The target was the biotin attachment protein from Dictyoglomus, possibly a single domain of it.

Target sequence: MVKNIVMPKVSDVMENGTVTTWLKKEGEKIQKGEPLLEIEVEKAIMEIESEYDGYLRKILVKEGETVPVGTVLAYVTDTLDEEIPE

Starting nanobody, numbered sequentially along the chain: DVQLVESGGGLVQAGGSLRVSCAASGRTSSLSLMGWFRQAPGKEREFVAAIILVFGITYYADSVKGRFTISRDSAKNTVYLQMNSLKPEDTAVYYCAAAVRVSLKRHRGTSAYDYWGQGTQVTVSS

Backbone model:
């Protein structure tokens, strides 16, 4: 099953966030609670943890990109051979 | 680098109030999160409160909710912990902590913090 990593809303007034660092690479196994990426909102750097166990299959938003809250940042799947969206 | 200096600790009667302060100096513009931990004799350092400096969002341990208030100054280099309705079990060394990055789910753990102060003693007598 494909699960989405999305840009979280970390404050009531947040509209956008910037991905600053991906801490995992495509194809890497990840565990729930493990730091997955860092984002910048205003001047605060926020560490975003994985909500899932699985494999980081595809990064859709690259480091340095600013996107709205709710934007899909990456796909996670239970196994490496699952189909993922284009 | 960042240095943290606590002040304001002391001896207070149960039911009383005390305010401790933490002043940050050095490369403070890189800090996103500041907070307080405490350590009683023979116990591990435990989370008390934290604040996300730019947003003012606060977090509290359940044991202090409604009694303690964390705040920051307008320059965001100093944080305060106002401690009301103090109990003998609040007796501890209170440590200021600061982090470059905010862990939304792990900010209650000591590993989420990059810098630590020397601590200030708070003693609550019965």

All structures were modelled, and every statement about binding is a computed prediction, not a measurement.

The first mutant carried R101L, and its predicted affinity fell relative to the starting design. In the binder's CDR3 loop, R101 had formed a salt bridge with target E38 and lain against target E38 and I45. Leucine has no charge to pair with a glutamate, which may explain the decline, although the mutant could not be placed reliably on the target. The starting sequence remained the working design.

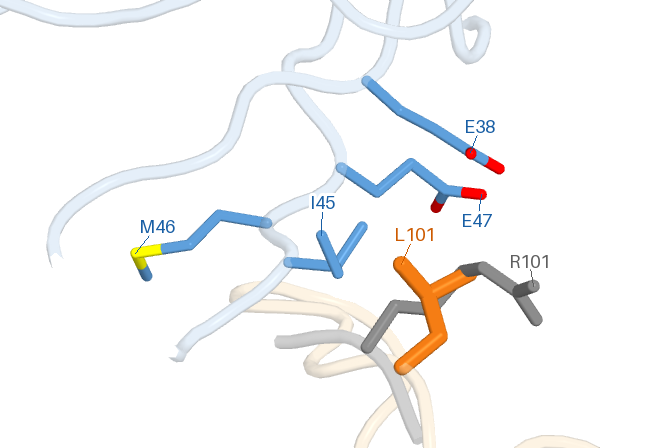
R101L near target E38, I45, M46 and E47, with the old side chain in gray, the new one in orange and target residues in blue. In every panel, a dashed line is a polar contact in that particular model; a bond that most other predictions lack is treated as absent in the text.

With F55N+R101L+K105N, predicted affinity rose. In CDR2, F55 had rested against target S11, V41 and E42, whereas N55 kept contact with E42 and hydrogen-bonded to its backbone. L101 only grazed target E47. K105 had lain against target E49, and N105 bonded to that residue through its own main chain.

The surrounding interface also shifted. Binder V54 gained contact with target K43, and binder L104 reached target P8 and V10. Binder S32 lost its contacts with target A44 and I45, and binder V102 lost its backbone hydrogen bond to target I45. A rearranged fit may have made the arginine's salt bridge dispensable, but no single substitution could be credited. All three were carried into the working design.

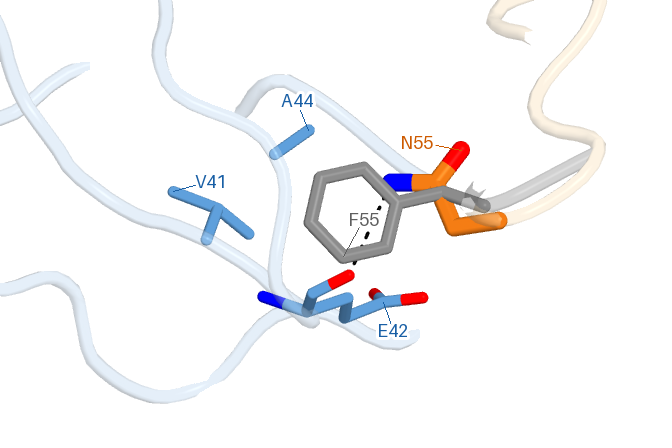
F55N beside target V41, E42 and A44, with the old binder laid onto the new pose.

S103G caused a large fall in predicted affinity. The hydroxyl of binder S103 had hydrogen-bonded to target E49. Glycine removes that donor and makes the backbone more flexible, and either effect could have loosened CDR3. No dependable model of the complex emerged, and serine was kept.

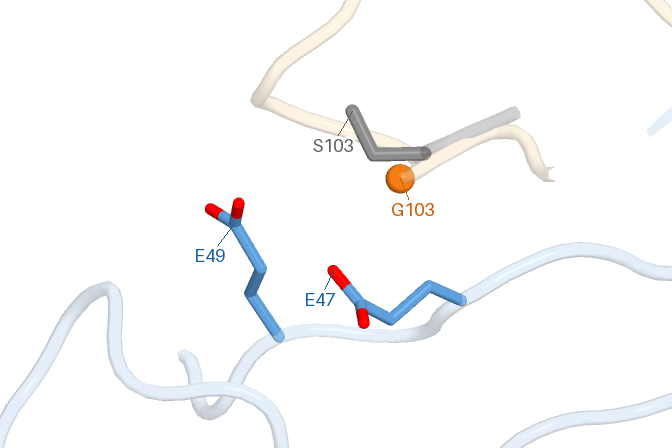
S103G with target E47 and E49.

For V54I+L101F+N105V, predicted affinity fell steeply. Binder V54 had sat against target K43 and A44, L101 had brushed target E47, and the main chain of N105 had bonded to target E49. The substitutions added bulk at the first two positions and a branched, nonpolar side chain at the third. Crowding was plausible, but the mutant's placement was uncertain and the effects could not be separated. None was retained.

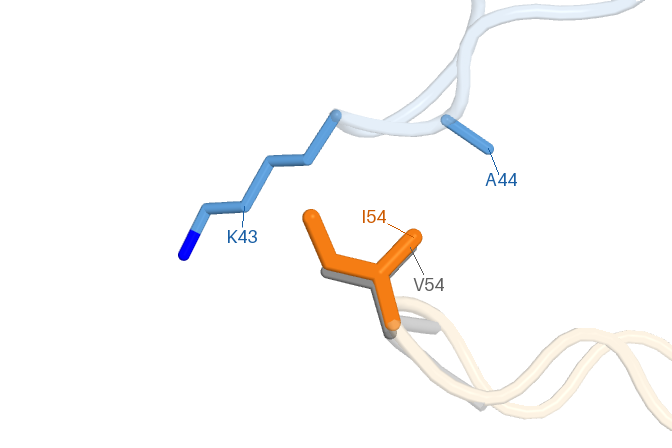
V54I near target K43 and A44, with the mutant laid onto the earlier design's pose.

Predicted affinity fell sharply with R106H. Binder R106 had formed salt bridges with target E47 and E49, while also lying against E49 and bonding to it through its main chain. Histidine is shorter and mostly uncharged at neutral pH, so it probably could not serve this acidic patch as arginine did. Its own contacts were unresolved, and the working design was unchanged.

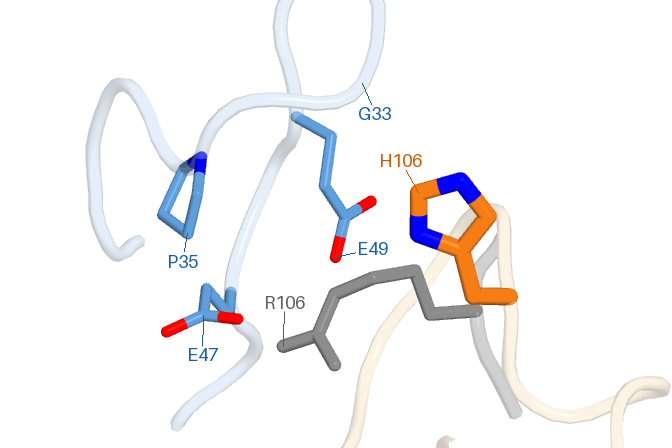
R106H with target G33, P35, E47 and E49.

The S103D mutant showed a large fall in predicted affinity and was set aside. Aspartate replaced the binder hydroxyl that had bonded to target E49 with a carboxylate, which normally cannot donate a hydrogen bond. No trustworthy pose was obtained, but repulsion from target E49 and the nearby E47 was a reasonable inference.

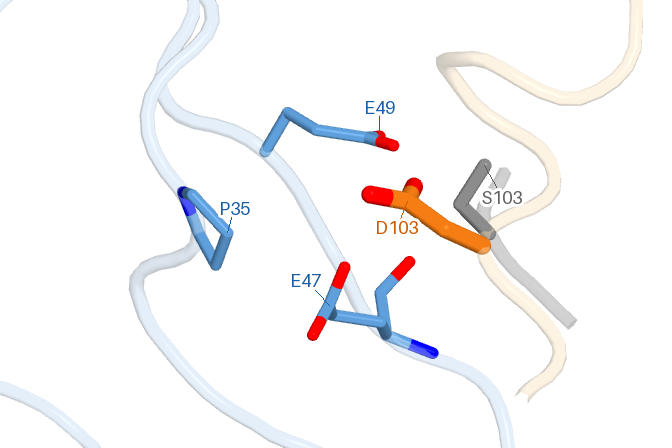
S103D near target P35, E47 and E49, with the mutant laid onto the earlier design's pose.

When I57L+Y59F+S103G was tested, predicted affinity fell by a wide margin. In CDR2, I57 had touched target S11 and Y59 had hydrogen-bonded to the backbone of target V10. Leucine changes the branching at 57, phenylalanine lacks the tyrosine hydroxyl, and glycine again removed the donor to target E49. The complex could not be modelled with confidence. Since S103G had been very costly alone, this discarded mutant said little about the CDR2 substitutions.

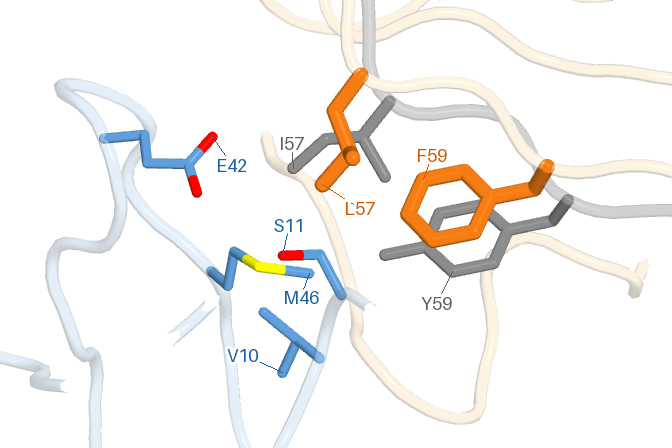
I57L and Y59F with target V10, S11, E42 and M46.

On introducing R106Y, predicted affinity fell, though less than with histidine. Tyrosine is long and can donate a hydrogen bond, but it cannot reproduce the salt bridges from binder R106 to target E47 and E49. Loss of the positive charge fitted both results. Without a reliable pose, the milder decline remained unexplained, and arginine stayed.

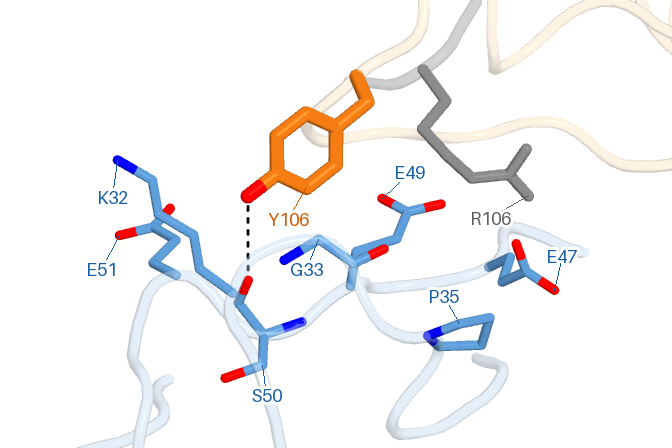
R106Y with target P35, E47, E49 and neighboring residues.

The combination S103N+L104I+N105D saw predicted affinity fall. Binder S103 and N105 had each bonded to target E49. Between them, L104 had nestled against target P8, V10 and I48 and paired its backbone with that of target E47. Isoleucine branches closer to the main chain and might have fitted that nonpolar patch less well, while aspartate brought a negative charge near target E49. The new contacts were uncertain, the cause could not be assigned, and the combination was dropped.

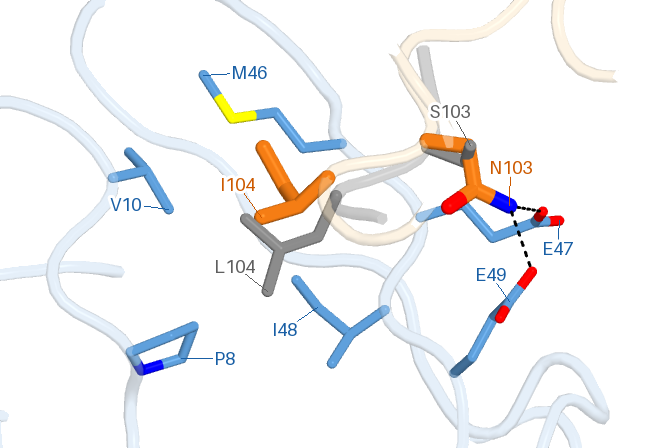
L104I and S103N with target P8, V10 and M46 to E49.

V102Y brought a steep fall in predicted affinity. Binder V102 had lain against target M46 while its backbone hydrogen-bonded to that of target E47. Such pairing holds two chains close together and may have left little room for an aromatic ring. The mutant had no well-defined position on the target and was not kept.

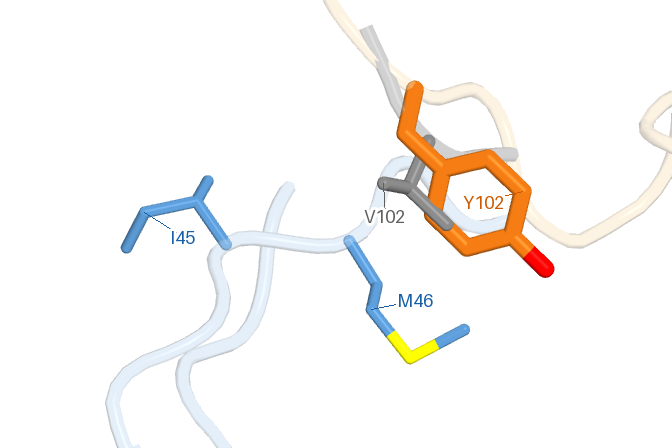
V102Y near target I45 and M46, with the mutant laid onto the earlier design's pose.

Predicted affinity also fell heavily for N55S+Y59A+R106D. The substitutions shortened the binder side chain that had bonded to the backbone of target E42, removed the one that had bonded to the backbone of target V10, and reversed the charge facing target E47 and E49. Any of these could have contributed, and no credible complex was available to distinguish them. The working design stood.

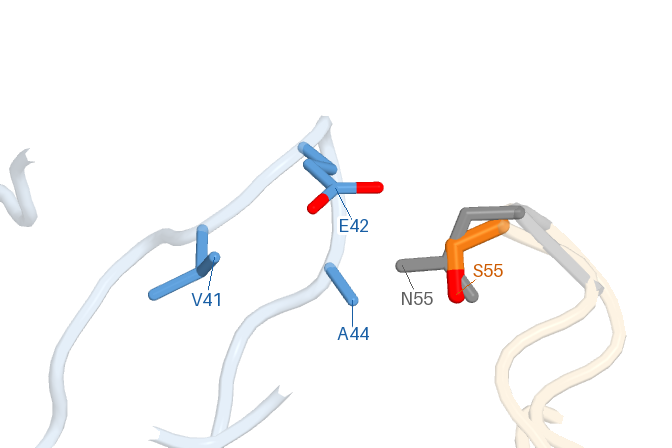
N55S near target V41, E42 and A44, with the mutant laid onto the earlier design's pose.

With V102F, the fall in predicted affinity was large, and the substitution was rejected. Phenylalanine lacks the hydroxyl of tyrosine yet fared similarly, again without a reliable pose. This suggested that the shared ring, more than polarity, was the difficulty where binder V102 had met target M46.

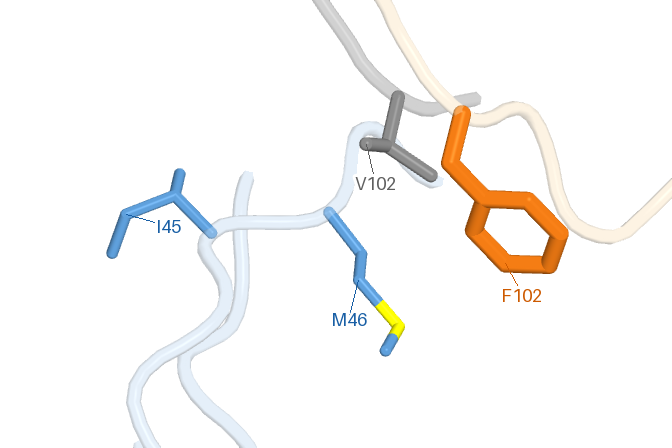
V102F with target I45 and M46.

The V102A mutant's predicted affinity fell, though less severely than with either aromatic residue. Alanine should still permit backbone pairing with target E47, but it offers less nonpolar surface to target M46. Its actual contacts could not be established. Together, the results at binder position 102 suggested a snug site where too little bulk cost less than too much, and valine was retained.

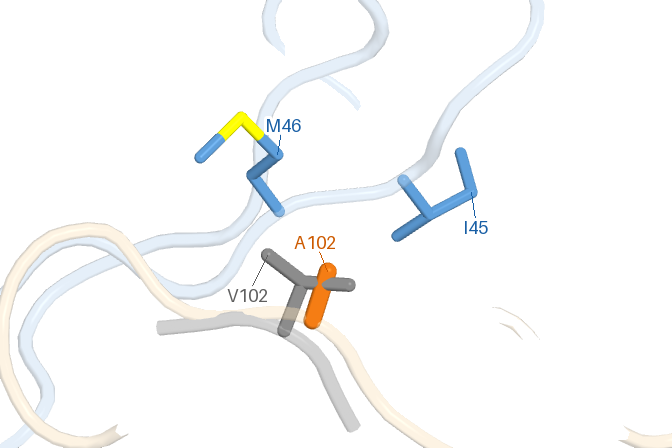
V102A with target I45 and M46.

After I57Q, predicted affinity fell markedly. Binder I57 had rested against target S11, and glutamine exchanged its compact, branched hydrocarbon for a flexible polar chain. Isoleucine may also have helped shape CDR2, but its modest contact did not by itself explain so large a decline. The mutant's pose was unresolved, and isoleucine stayed.

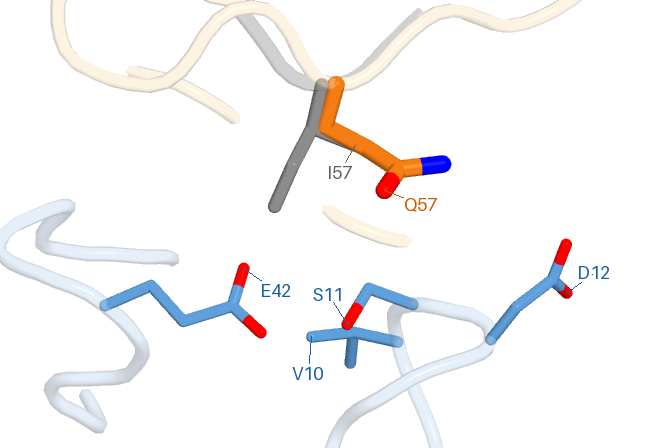
I57Q with target V10, S11, D12 and E42.

A large fall in predicted affinity followed V54F. Binder V54 had fitted against target K43 and A44, where a loop runs into a strand, and a phenyl ring was probably too big for that position. No dependable pose confirmed a clash, although the earlier mutant containing V54I was compatible with this reading. Valine was kept.

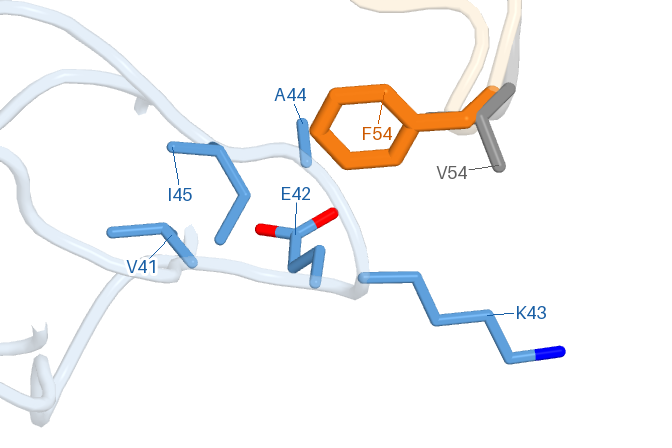
V54F near target V41 to I45, with the mutant laid onto the earlier design's pose.

Tested alone, N55S made predicted affinity fall sharply. Binder N55 had touched target E42 and hydrogen-bonded to its backbone. Serine is also polar but shorter, so it may have been unable to reach, although its placement was uncertain. This substitution could by itself have accounted for the decline of N55S+Y59A+R106D, and it was not adopted.

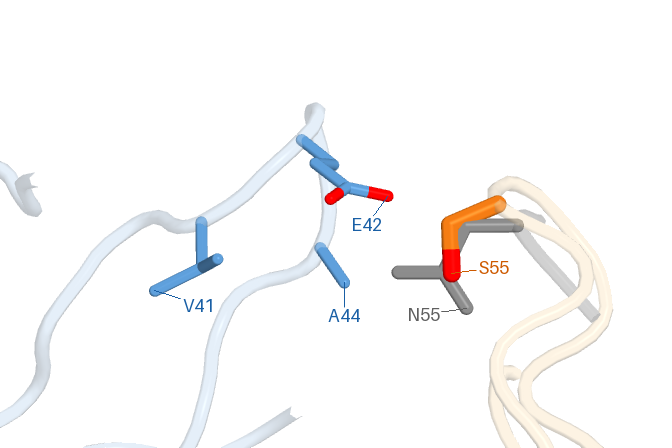
N55S with target V41, E42 and A44.

With L104W, predicted affinity rose. Like leucine, binder W104 contacted target P8, V10 and I48 and paired its backbone with that of target E47, but it also reached target M46. The broad indole ring probably covered this nonpolar patch more completely. Next to it, binder N105 came to lie against target E49 and hydrogen-bond to its backbone. Binder R106 lost its salt bridge to target E47 while keeping the one to E49. The mutant became the working design.

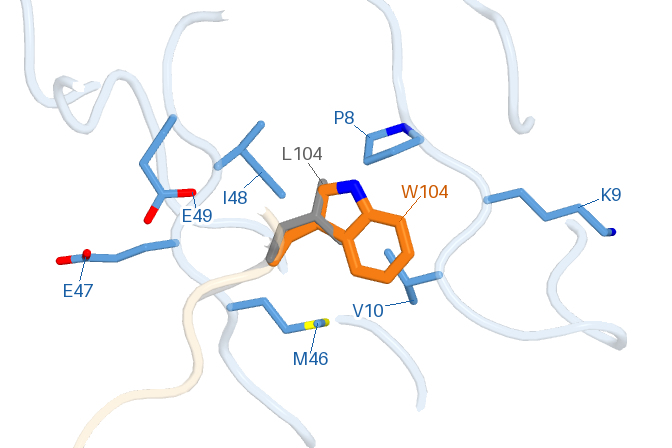
L104W with target P8 to V10 and M46 to E49.

In this background, predicted affinity fell with S103P. Binder S103 had bonded to target E49, whereas P103 made only glancing contact with target E47, and the main-chain hydrogen bond from binder N105 to target E49 disappeared. Proline restricts the backbone and, like glycine and aspartate, offers no side-chain donor to the glutamates, which probably contributed to the decline. It was not carried forward.

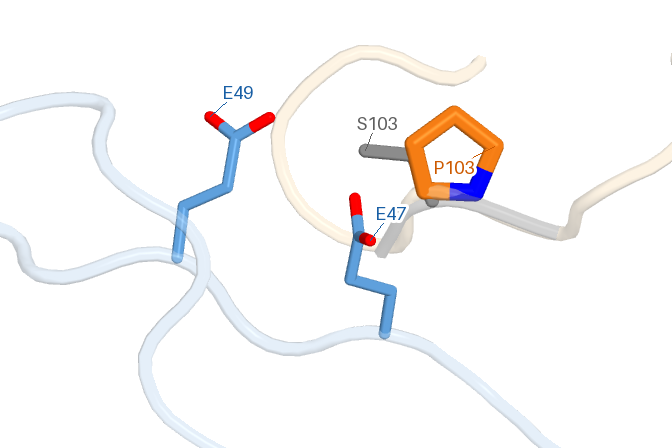
S103P with target E47 and E49.

For S103N, predicted affinity rose substantially. Where serine had bonded only to target E49, binder N103 hydrogen-bonded to both E47 and E49 and lay against E49. Binder L101 also settled more closely against target E47. The amide probably suited the site because it can donate to neighboring carboxylates without the negative charge of aspartate. The main-chain bond from binder N105 to target E49 was lost here too, so that loss alone was unlikely to explain the proline result. The earlier decline of S103N+L104I+N105D may have reflected the accompanying substitutions or the absence of W104. S103N was retained.

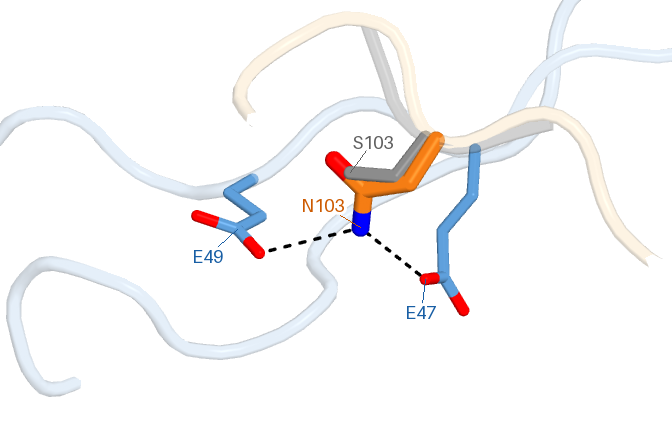
S103N with target E47 and E49.

The best design overall was this last mutant, F55N+R101L+S103N+L104W+K105N relative to the start. Its predicted affinity was far higher than that of the starting nanobody, and its interface was modelled with confidence.

Final sequence: DVQLVESGGGLVQAGGSLRVSCAASGRTSSLSLMGWFRQAPGKEREFVAAIILVNGITYYADSVKGRFTISRDSAKNTVYLQMNSLKPEDTAVYYCAAAVLVNWNRHRGTSAYDYWGQGTQVTVSS

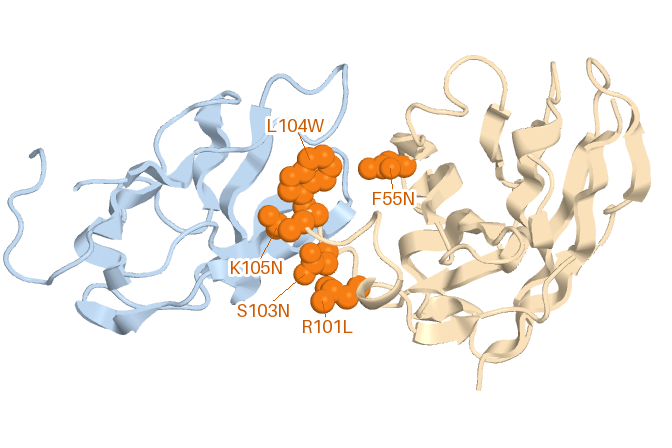
The whole final complex, with the target in pale blue, the binder in pale orange and the side chains that differ from the start as orange spheres.

The predictions favored a CDR3 that paired its backbone with the target strand at E47 and matched the alternating chemistry of target M46 to E49. On the nonpolar side, they favored a compact valine at binder 102 against target M46 and a large tryptophan at 104 across target P8, V10, M46 and I48. On the acidic side, they favored a neutral hydrogen-bond donor at binder 103, best supplied by asparagine, and a positively charged arginine at 106 facing target E49. Binder L101 and N105 contacted the same strand, but their benefit was never isolated.

In CDR2, the predictions favored a small valine at 54 against target K43 and A44, asparagine at 55 bonding to the backbone of target V41 and E42, and isoleucine at 57 beside target S11. Binder I52 touched target M46 and Y59 bonded to the backbone of target V10, though neither was tested alone. The predictions argued against aromatic rings at binder 54 or 102, shorter side chains at 55 or 102, glutamine at 57, glycine, proline or aspartate at 103, and loss of the positive charge at 106.